# Stepwise mutation of an antibody Fv against a BrnT family toxin

Target, a bacterial BrnT family toxin: MNFEWDSEKDVKNVKIHKLSFSTAKLVFNDPERMERFDRNHSDHEARYQTLGMVDEVLFVVYTERDDITRIISARLADKDERRIYYGNSKGDFAGWTKAD

Starting Fv, numbered sequentially along each chain: VH: QVQLVQSGAEVKKPGSSVKVSCKASGGSFSDHAISWVRQAPGQGLEYLGWILPLFNSTKYNEKFKGRVTITADKSTSTAYMELSSLRSEDTAVYYCARLFTGGGATRRGKTYWGQGTMVTVSS VL: DVVMTQSPLSLPVTLGQPASISCRSSQSVQNDNGEINLYWFQQRPGQSPRRLIYKGSNRASGVPDRFSGSGSGTDFTLKISRVEAEDVGVYYCMQKFQSPITFGQGTKLEIK

Predicted complex (target, then binder):
């Protein structure tokens, strides 16, 4: 598979958010996932935020390089982010866009 | 290699229902969306909907939402599409497919299509 | 729904000559990241469709380099630089940007 992550960040993410990166990567199998370019954290490599369904709507931060997806952080989507996700039939919604 | 094998051809009366199966083998089943697409004779492709079996998440083309039901059985790695209240214009070849293969943004996995199931609706 | 309009619907081509198929969408199928959610499929007679092009211009595995996709926004083109006998079939564009997924009407490529 084409995923990687920092193992110490994964352990921390499980402690804080009860969510492993091995689970979080499943958002990329959601045909309806939404994404947004992370302008505040993309000064030396492109970073993206994505909303995708894995049992619940997750908020996942990732980068891509050389056909590898690096997961940076993951958590449950908040109320506003869930609303954004459920607007995905329109392609674009509330500053987010349909991924692909 | 993923393979998608569909159930055989069916002849149906108007007003009845049909349920087409799609058995997957050679890979992970539950974490990949299965799409359903049909093609009427001499016509183009028409999208029906998809299911993600892991969570039974579905999305339907609104044209069919009142008549189409897509389900999955994880224990048999089989997806199903049921179309009710059949009309003659529902005569088509019905395909299951994996059109959205996961992974990095630029490295897409292969797409896989079933062999198709001819459904004929005639009085 | 996003309407995908192909032209021509019938395309007779002499062996070895180029072919060009147009696909126009009723709305943009390019996302805010600049990615094009536009695909091309080929259906040979009696076969299931297969993917030729993904994300507007990327050839799928096993697709000969005589096939190329281009375009942006709402206007897309599939080109075959030199048509071979095995290229006979129907070609479809597809968008995945908005729900529902929609296909063009198809372009039937024939050898004349």
């Amino acid at each position: 598979m084409n995923f990687e992550w920092d193992s110490e960040k994964d352990v921390k993410n499980v402690k804080i958010h009860k969510l492993s990166f091995s689970t979080a990567k499943l958002v990329f199998n959601d045909p309806e996932r939404m994404e947004r370019f992370d302008r505040n954290h993309s000064d030396h490599e492109a970073r993206y935020q994505t909303l995708g369904m894995v049992d619940e709507v997750l908020f996942v931060v990732y980068t891509e390089r050389d056909d590898i997806t690096r997961i940076i952080s993951a958590r449950l989507a908040d109320k506003d982010e869930r609303r954004i996700y459920y607007g995905n039939s329109k392609g674009d919604f509330a500053g987010w866009t349909k991924a692909d | 290699q993923v393979q998608l094998v569909q159930s055989g051809a069916e002849v149906k009366k108007p007003g009845s229902s049909v349920k087409v199966s799609c058995k997957a083998s050679g890979g992970s089943f539950s974490d990949h969306a299965i799409s359903w697409v049909r093609q009427a004779p001499g016509q183009g492709l028409e999208y029906l909907g998809w299911i993600l079996p892991l969570f039974n998440s579905t999305k339907y083309n609104e044209k069919f939402k009142g008549r189409v039901t897509i389900t999955a059985d994880k224990s048999t790695s089989t997806a199903y599409m049921e179309l009710s209240s059949l009309r003659s214009e529902d005569t088509a070849v019905y395909y299951c497919a994996r059109l959205f293969t996961g992974g990095g943004a630029t490295r897409r996995g292969k797409t896989y299509w079933g062999q198709g199931t001819m459904v004929t609706v005639s009085s | 729904d996003v309407v995908m309009t192909q032209s021509p619907l019938s395309l007779p081509v002499t062996l070895g000559q180029p072919a060009s198929i147009s696909c126009r969408s009723s709305q943009s199928v390019q996302n805010d990241n600049g990615e094009i959610n536009l695909y091309w499929f080929q259906q040979r007679p009696g076969q299931s469709p297969r993917r030729l092009i993904y994300k507007g211009s990327n050839r799928a595995s096993g697709v000969p380099d005589r096939f190329s996709g281009s375009g942006s926004g709402t206007d897309f083109t599939l080109k075959i630089s030199r048509v071979e006998a095995e290229d006979v079939g129907v070609y479809y564009c597809m968008q995945k940007f908005q729900s529902p997924i929609t296909f063009g009407q198809g372009t039937k490529l024939e050898i004349k």

All structures and outcomes were computed rather than measured, with each effect taken from a comparison of predicted interfaces.

## Step 1: VL 55

The variant with alanine in place of VL Lys55 lost predicted affinity and was set aside. The lysine had rested against Asp100, the target's acidic last residue, whereas the variant could not be placed reliably. A long, positive side chain probably suited that site.

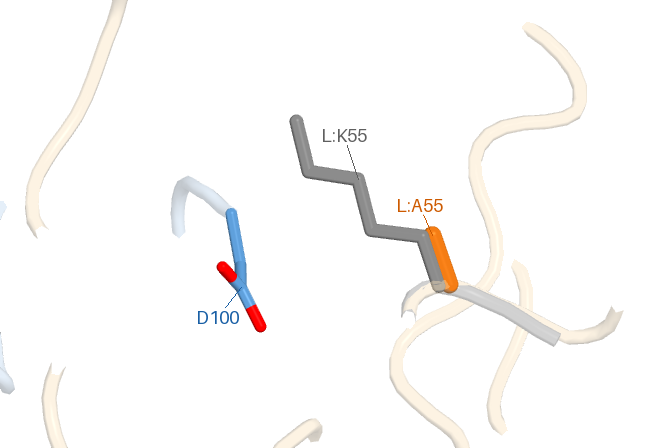
Alanine (orange) in place of VL Lys55 (gray), overlaid on the earlier pose beside target Asp100 (blue). Only one of the repeated predictions is pictured each time, with dashes for its possible hydrogen bonds; the description keeps to bonds found in a majority of the models.

## Step 2: VH 50 and 57

Asparagine in place of VH Trp50, with isoleucine in place of VH Ser57, yielded a binder predicted to grip far less firmly than the baseline. Trp50 had packed against target Pro31, and Ser57 had grazed target Met53. No dependable pose emerged. Losing the aromatic face against proline was a plausible cause, but neither mutation was tested alone.

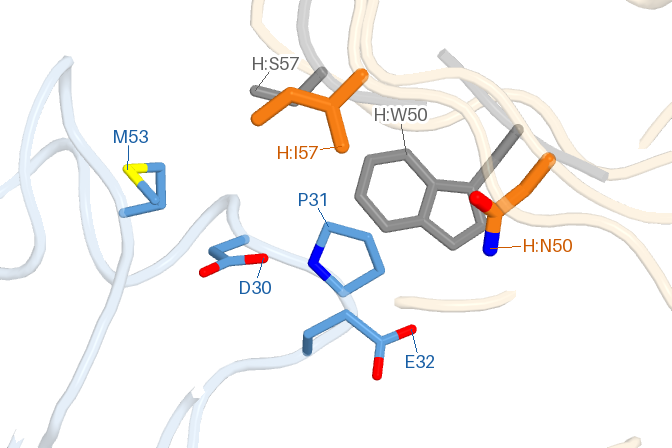
Asparagine and isoleucine in place of VH Trp50 and Ser57, with target Pro31, Glu32 and Met53.

## Step 3: VH 106 and VL 96

With arginine in place of both VH Thr106 and VL Lys96, predicted binding surpassed that of the baseline, and both mutations were kept. Thr106 had only brushed target Asp67, whereas Arg106 formed a salt bridge with target Glu35 and lay against target Tyr48 and Glu64.

VL Arg96 exchanged the lysine's salt bridge to target Asp100 for hydrogen bonds with target Pro31 and Lys98, despite the latter's like charge. Reaching the acidic patch may have outweighed the lost bridge, although the two contributions were not separated.

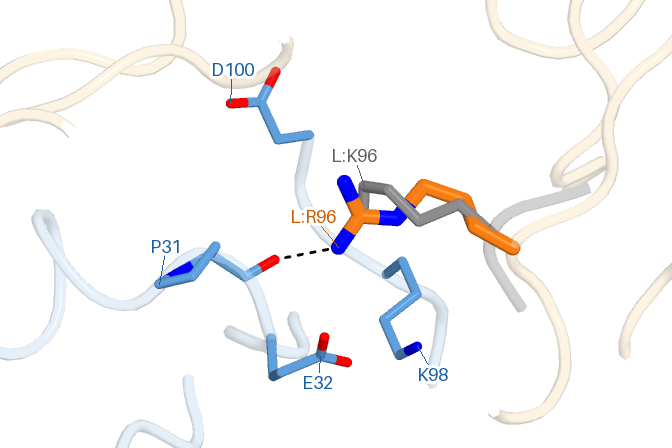
Arginine in place of VL Lys96, with the old binder overlaid on the new pose near target Pro31, Lys98 and Asp100.

## Step 4: VH 101 and 102

Aspartate in place of both VH Thr101 and VH Gly102 produced weaker predicted binding, so the baseline stood. Position 101 lost its backbone hydrogen bond to target Asp100, while position 102 gained one to target Asn29. Two added carboxylates may have been unwelcome so near the target's acidic terminus.

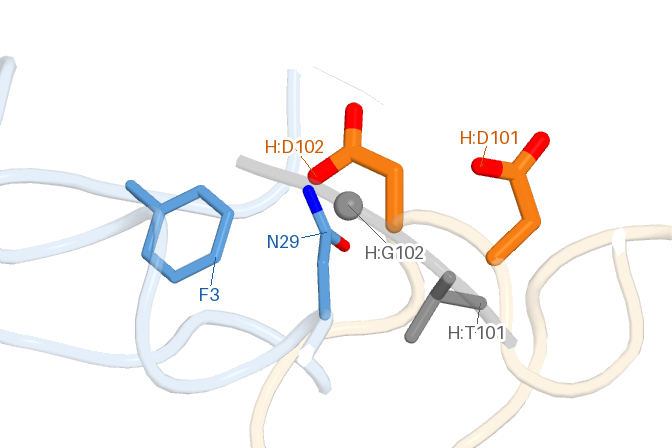
Aspartates in place of VH Thr101 and Gly102, with the old binder overlaid on the new pose near target Phe3 and Asn29.

## Step 5: VH 52 and VL 35

The variant with phenylalanine in place of VH Leu52 and aspartate in place of VL Glu35 lost much of its predicted affinity. The original residues had contacted target Asn29 and Thr97, respectively, and the variant's placement was uncertain. Crowding by the ring, the aspartate's shorter reach, or both could have been responsible.

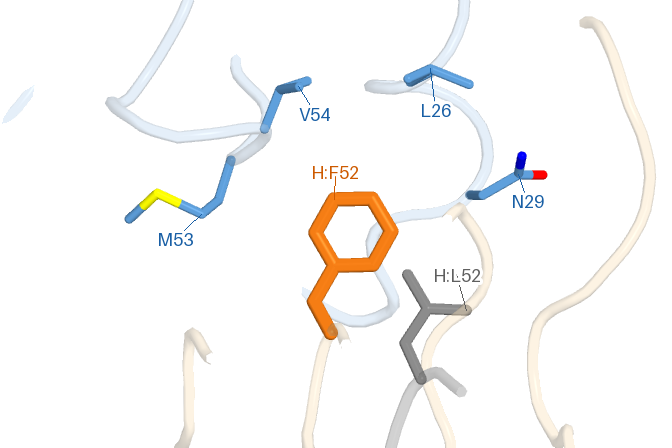
Phenylalanine in place of VH Leu52, with target Leu26, Asn29, Met53 and Val54.

## Step 6: VH 107

Glycine in place of VH Arg107 yielded a binder expected to grip far more firmly, and it became the baseline. The salt bridge from this position to target Asp67 disappeared, and glycine merely skimmed target Asp100. However, VH Arg108 gained a salt bridge with target Glu64, and VL Lys55 gained a hydrogen bond to the backbone of target Ala99. Glycine probably gave CDR-H3 the room or flexibility to position its other residues better.

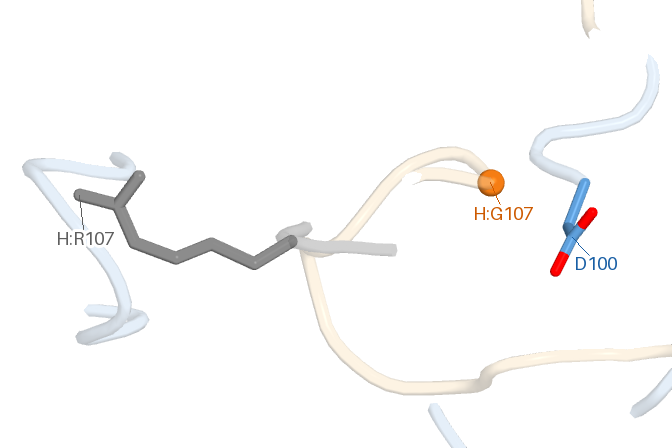
Glycine in place of VH Arg107, with the old binder overlaid on the new pose near target Asp100.

## Step 7: VH 105

With glycine in place of VH Ala105, modelled binding exceeded that of the baseline, and the mutation was carried forward. Both residues made only marginal contact with target Glu64, and VH Gly104 lost a backbone hydrogen bond to target Thr69. The contacts did not explain the gain.

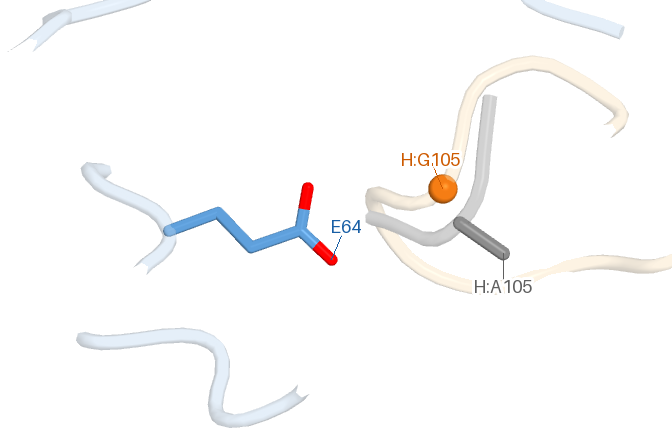
Glycine in place of VH Ala105, with target Glu64.

## Step 8: VL 37

Histidine in place of VL Asn37 produced much weaker predicted binding. Histidine retained the hydrogen bond to target Thr97 and added packing against target Lys98. Around it, however, the hydrogen bonds of CDR-L1 rearranged: VL Asn31 released the backbone of target Trp96 as other bonds formed. VH Arg106 also lost a salt bridge with target Glu64, suggesting that the larger ring cost more elsewhere than it gained locally.

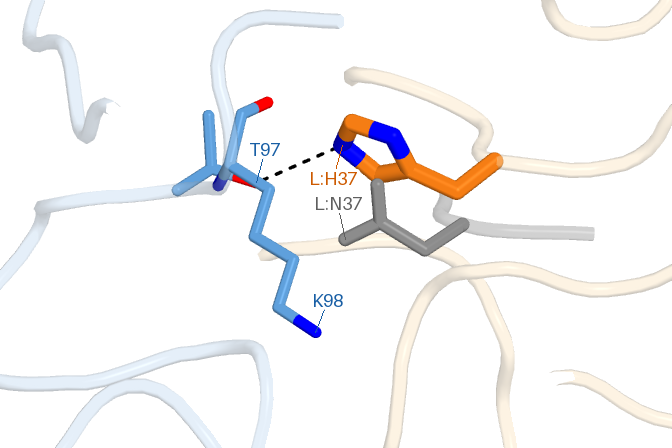
Histidine in place of VL Asn37, with target Thr97 and Lys98.

## Step 9: VL 31 and 32

The variant with leucine in place of VL Asn31 and asparagine in place of VL Asp32 fell sharply in predicted affinity. Leucine leaned on target Thr97 but could not reproduce the hydrogen bond to the backbone of target Trp96. Asn32 removed a like-charge pairing with target Asp92 without making a stable contact. The pose shifted and CDR-H2 lost packing against target Leu26 and Asn29, which apparently outweighed any electrostatic relief.

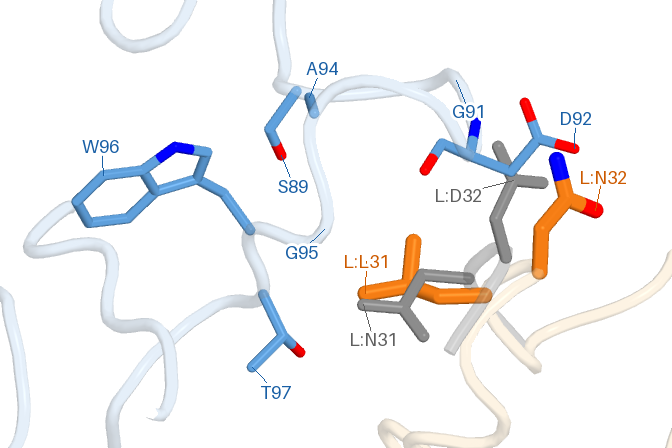
Leucine and asparagine in place of VL Asn31 and Asp32, with target Asp92, Trp96 and Thr97.

## Step 10: VH 59

Aspartate in place of VH Lys59 yielded a binder modelled to hold the target far less firmly. Lysine had lain against target Glu32 and formed a salt bridge with it, whereas aspartate set one negative charge beside another. Turning attraction into repulsion was the likely cause.

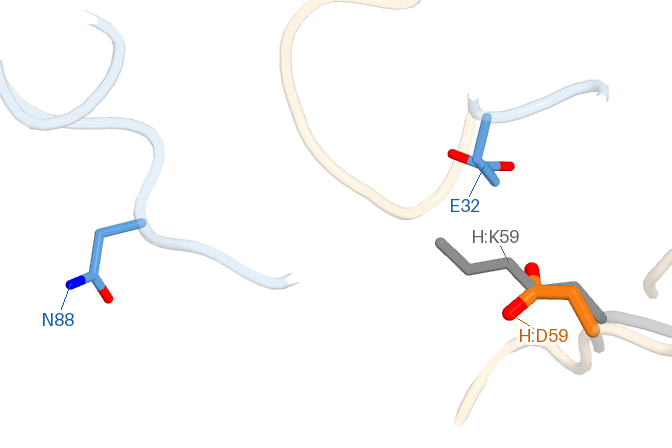
Aspartate in place of VH Lys59, with target Glu32 and Asn88.

## Step 11: VH 54

With isoleucine in place of VH Leu54, predicted binding resembled that of the baseline, and leucine was retained. Packing against target Asn29 gave way to a faint contact with target Leu26. The position seemed to tolerate an aliphatic residue of equal size, even without the original contact.

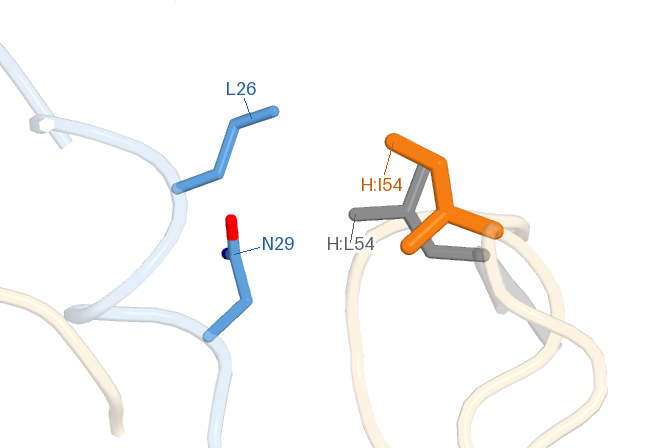
Isoleucine in place of VH Leu54, with target Leu26 and Asn29.

## Step 12: VH 107

Histidine in place of VH Gly107 produced far weaker computed binding. Glycine had lightly touched target Ala99 and Asp100, while histidine found no lasting partner. VH Gly103 lost its backbone hydrogen bonds to target Phe28 and Arg33, and VL Arg96 lost one to target Lys98. Together with step 6, this suggested that a bulky side chain here disturbed the seating of the loop.

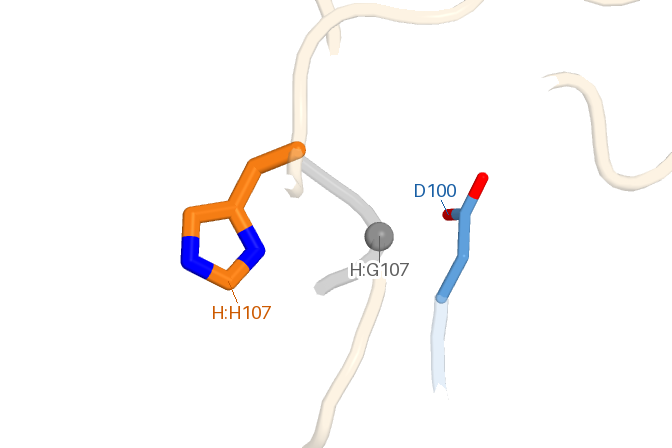
Histidine in place of VH Gly107, with target Asp100.

## Step 13: VH 106

The variant with isoleucine in place of VH Arg106 suffered a large loss of predicted affinity. In the baseline, arginine formed salt bridges with target Glu35 and Glu64, hydrogen-bonded to target Tyr62 and packed against target Tyr48. Isoleucine scarcely reached target Glu35 and Ala99. This acidic, aromatic patch appeared to need the length, charge and hydrogen-bond donors that isoleucine lacks.

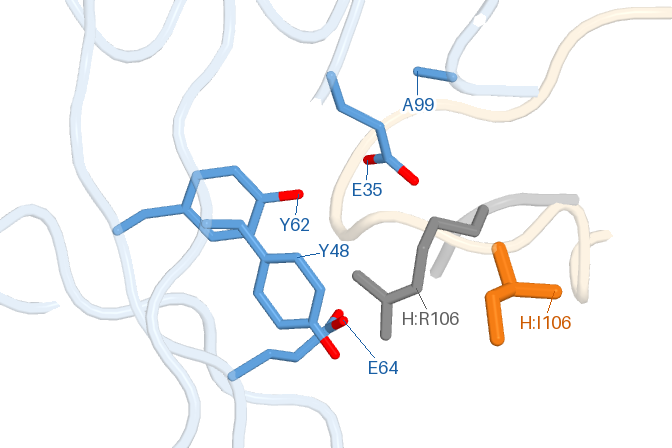
Isoleucine in place of VH Arg106, with target Glu35, Tyr48, Tyr62 and Glu64.

## Step 14: VH 54

Tyrosine in place of VH Leu54 yielded a binder predicted to grip much less firmly than the baseline. Leucine had sat against target Asn29, but the variant gave no trustworthy pose. Since isoleucine had been tolerated, the ring's bulk or its hydroxyl was a likelier cause than the loss of that contact.

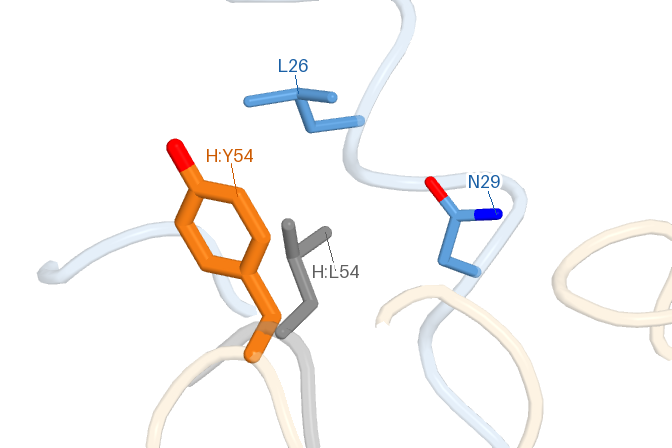
Tyrosine in place of VH Leu54, overlaid on the earlier pose beside target Leu26 and Asn29.

## Step 15: VH 100

With arginine in place of VH Phe100, predicted binding trailed far behind that of the baseline. Phenylalanine had packed against target Pro31, whereas arginine formed a salt bridge with target Asp100. The pose moved, and CDR-H2 traded contacts with target Leu26 and Asn29 for others. The new charge pair apparently could not replace the ring's fit against proline.

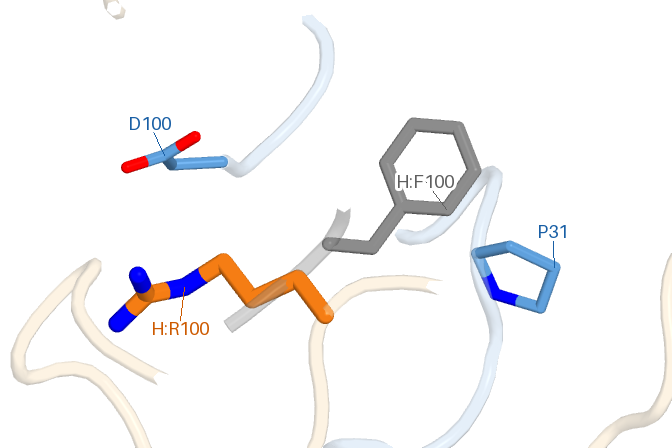
Arginine in place of VH Phe100, with target Pro31 and Asp100.

## Step 16: VH 106 and VL 96

Lysine in place of both VH Arg106 and VL Arg96 produced much weaker modelled binding. Lys106 rested against target Glu64 but made neither of arginine's salt bridges nor its hydrogen bond to target Tyr62. VL Lys96 kept most contacts, though its hydrogen bond to the target backbone moved from Asp100 to Ala99. Because charge was conserved, arginine's reach and broad guanidinium group probably mattered at one or both positions.

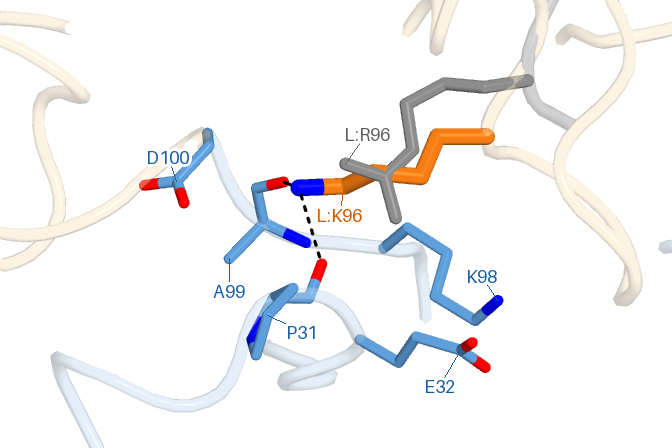
Lysine in place of VL Arg96, with target Pro31, Lys98, Ala99 and Asp100.

## Step 17: VH 31 and 100

The variant with glycine in place of VH Asp31 and arginine in place of VH Phe100 dropped steeply in predicted affinity. Asp31 had made a backbone hydrogen bond to target Asn29, and Phe100 had contacted target Pro31. The variant could not be positioned with confidence. Arginine alone had been damaging in step 15, and glycine did not rescue it, although glycine's own effect remained unknown.

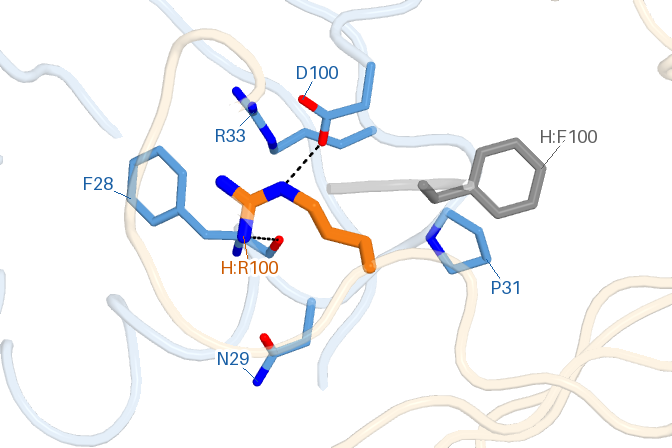
Arginine in place of VH Phe100, with target Asn29, Pro31 and Asp100.

## Final design

The best design was the baseline reached in step 7: VH: QVQLVQSGAEVKKPGSSVKVSCKASGGSFSDHAISWVRQAPGQGLEYLGWILPLFNSTKYNEKFKGRVTITADKSTSTAYMELSSLRSEDTAVYYCARLFTGGGGRGRGKTYWGQGTMVTVSS VL: DVVMTQSPLSLPVTLGQPASISCRSSQSVQNDNGEINLYWFQQRPGQSPRRLIYKGSNRASGVPDRFSGSGSGTDFTLKISRVEAEDVGVYYCMQRFQSPITFGQGTKLEIK

It carried glycine in place of VH Ala105 and VH Arg107, and arginine in place of VH Thr106 and VL Lys96. Its interface was modelled with confidence, and its predicted binding was far stronger than that of the starting Fv.

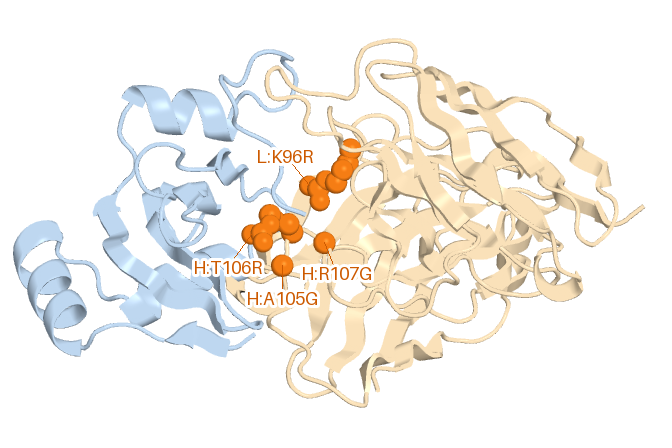
The final complex, with the target pale blue, the binder pale orange and the side chains that differ from the start as orange spheres.

## What the predictions favored

The predictions favored arginine at VH 106, facing target Glu35, Glu64, Tyr48 and Tyr62, with glycine on either side. In that setting, VH Arg108 paired with target Glu64 and Asp67. They also favored lysine at VH 59, opposite target Glu32, and an aromatic ring at VH 100 against target Pro31. Tryptophan at VH 50 and arginine at VL 96 were supported only by paired mutations. VH 54 suited leucine or isoleucine, while the target's C-terminal tail was best met by polar residues: VL Lys55, VL Asn37 and, less certainly, VL Asn31.

The predictions disfavored bulk at VH 107, the larger rings tried at VH 54 and VL 37, and negative charge at VH 59 or at VH 101 and 102 together. A new local contact, even a salt bridge, was generally not favored when it displaced the surrounding loops from their own partners.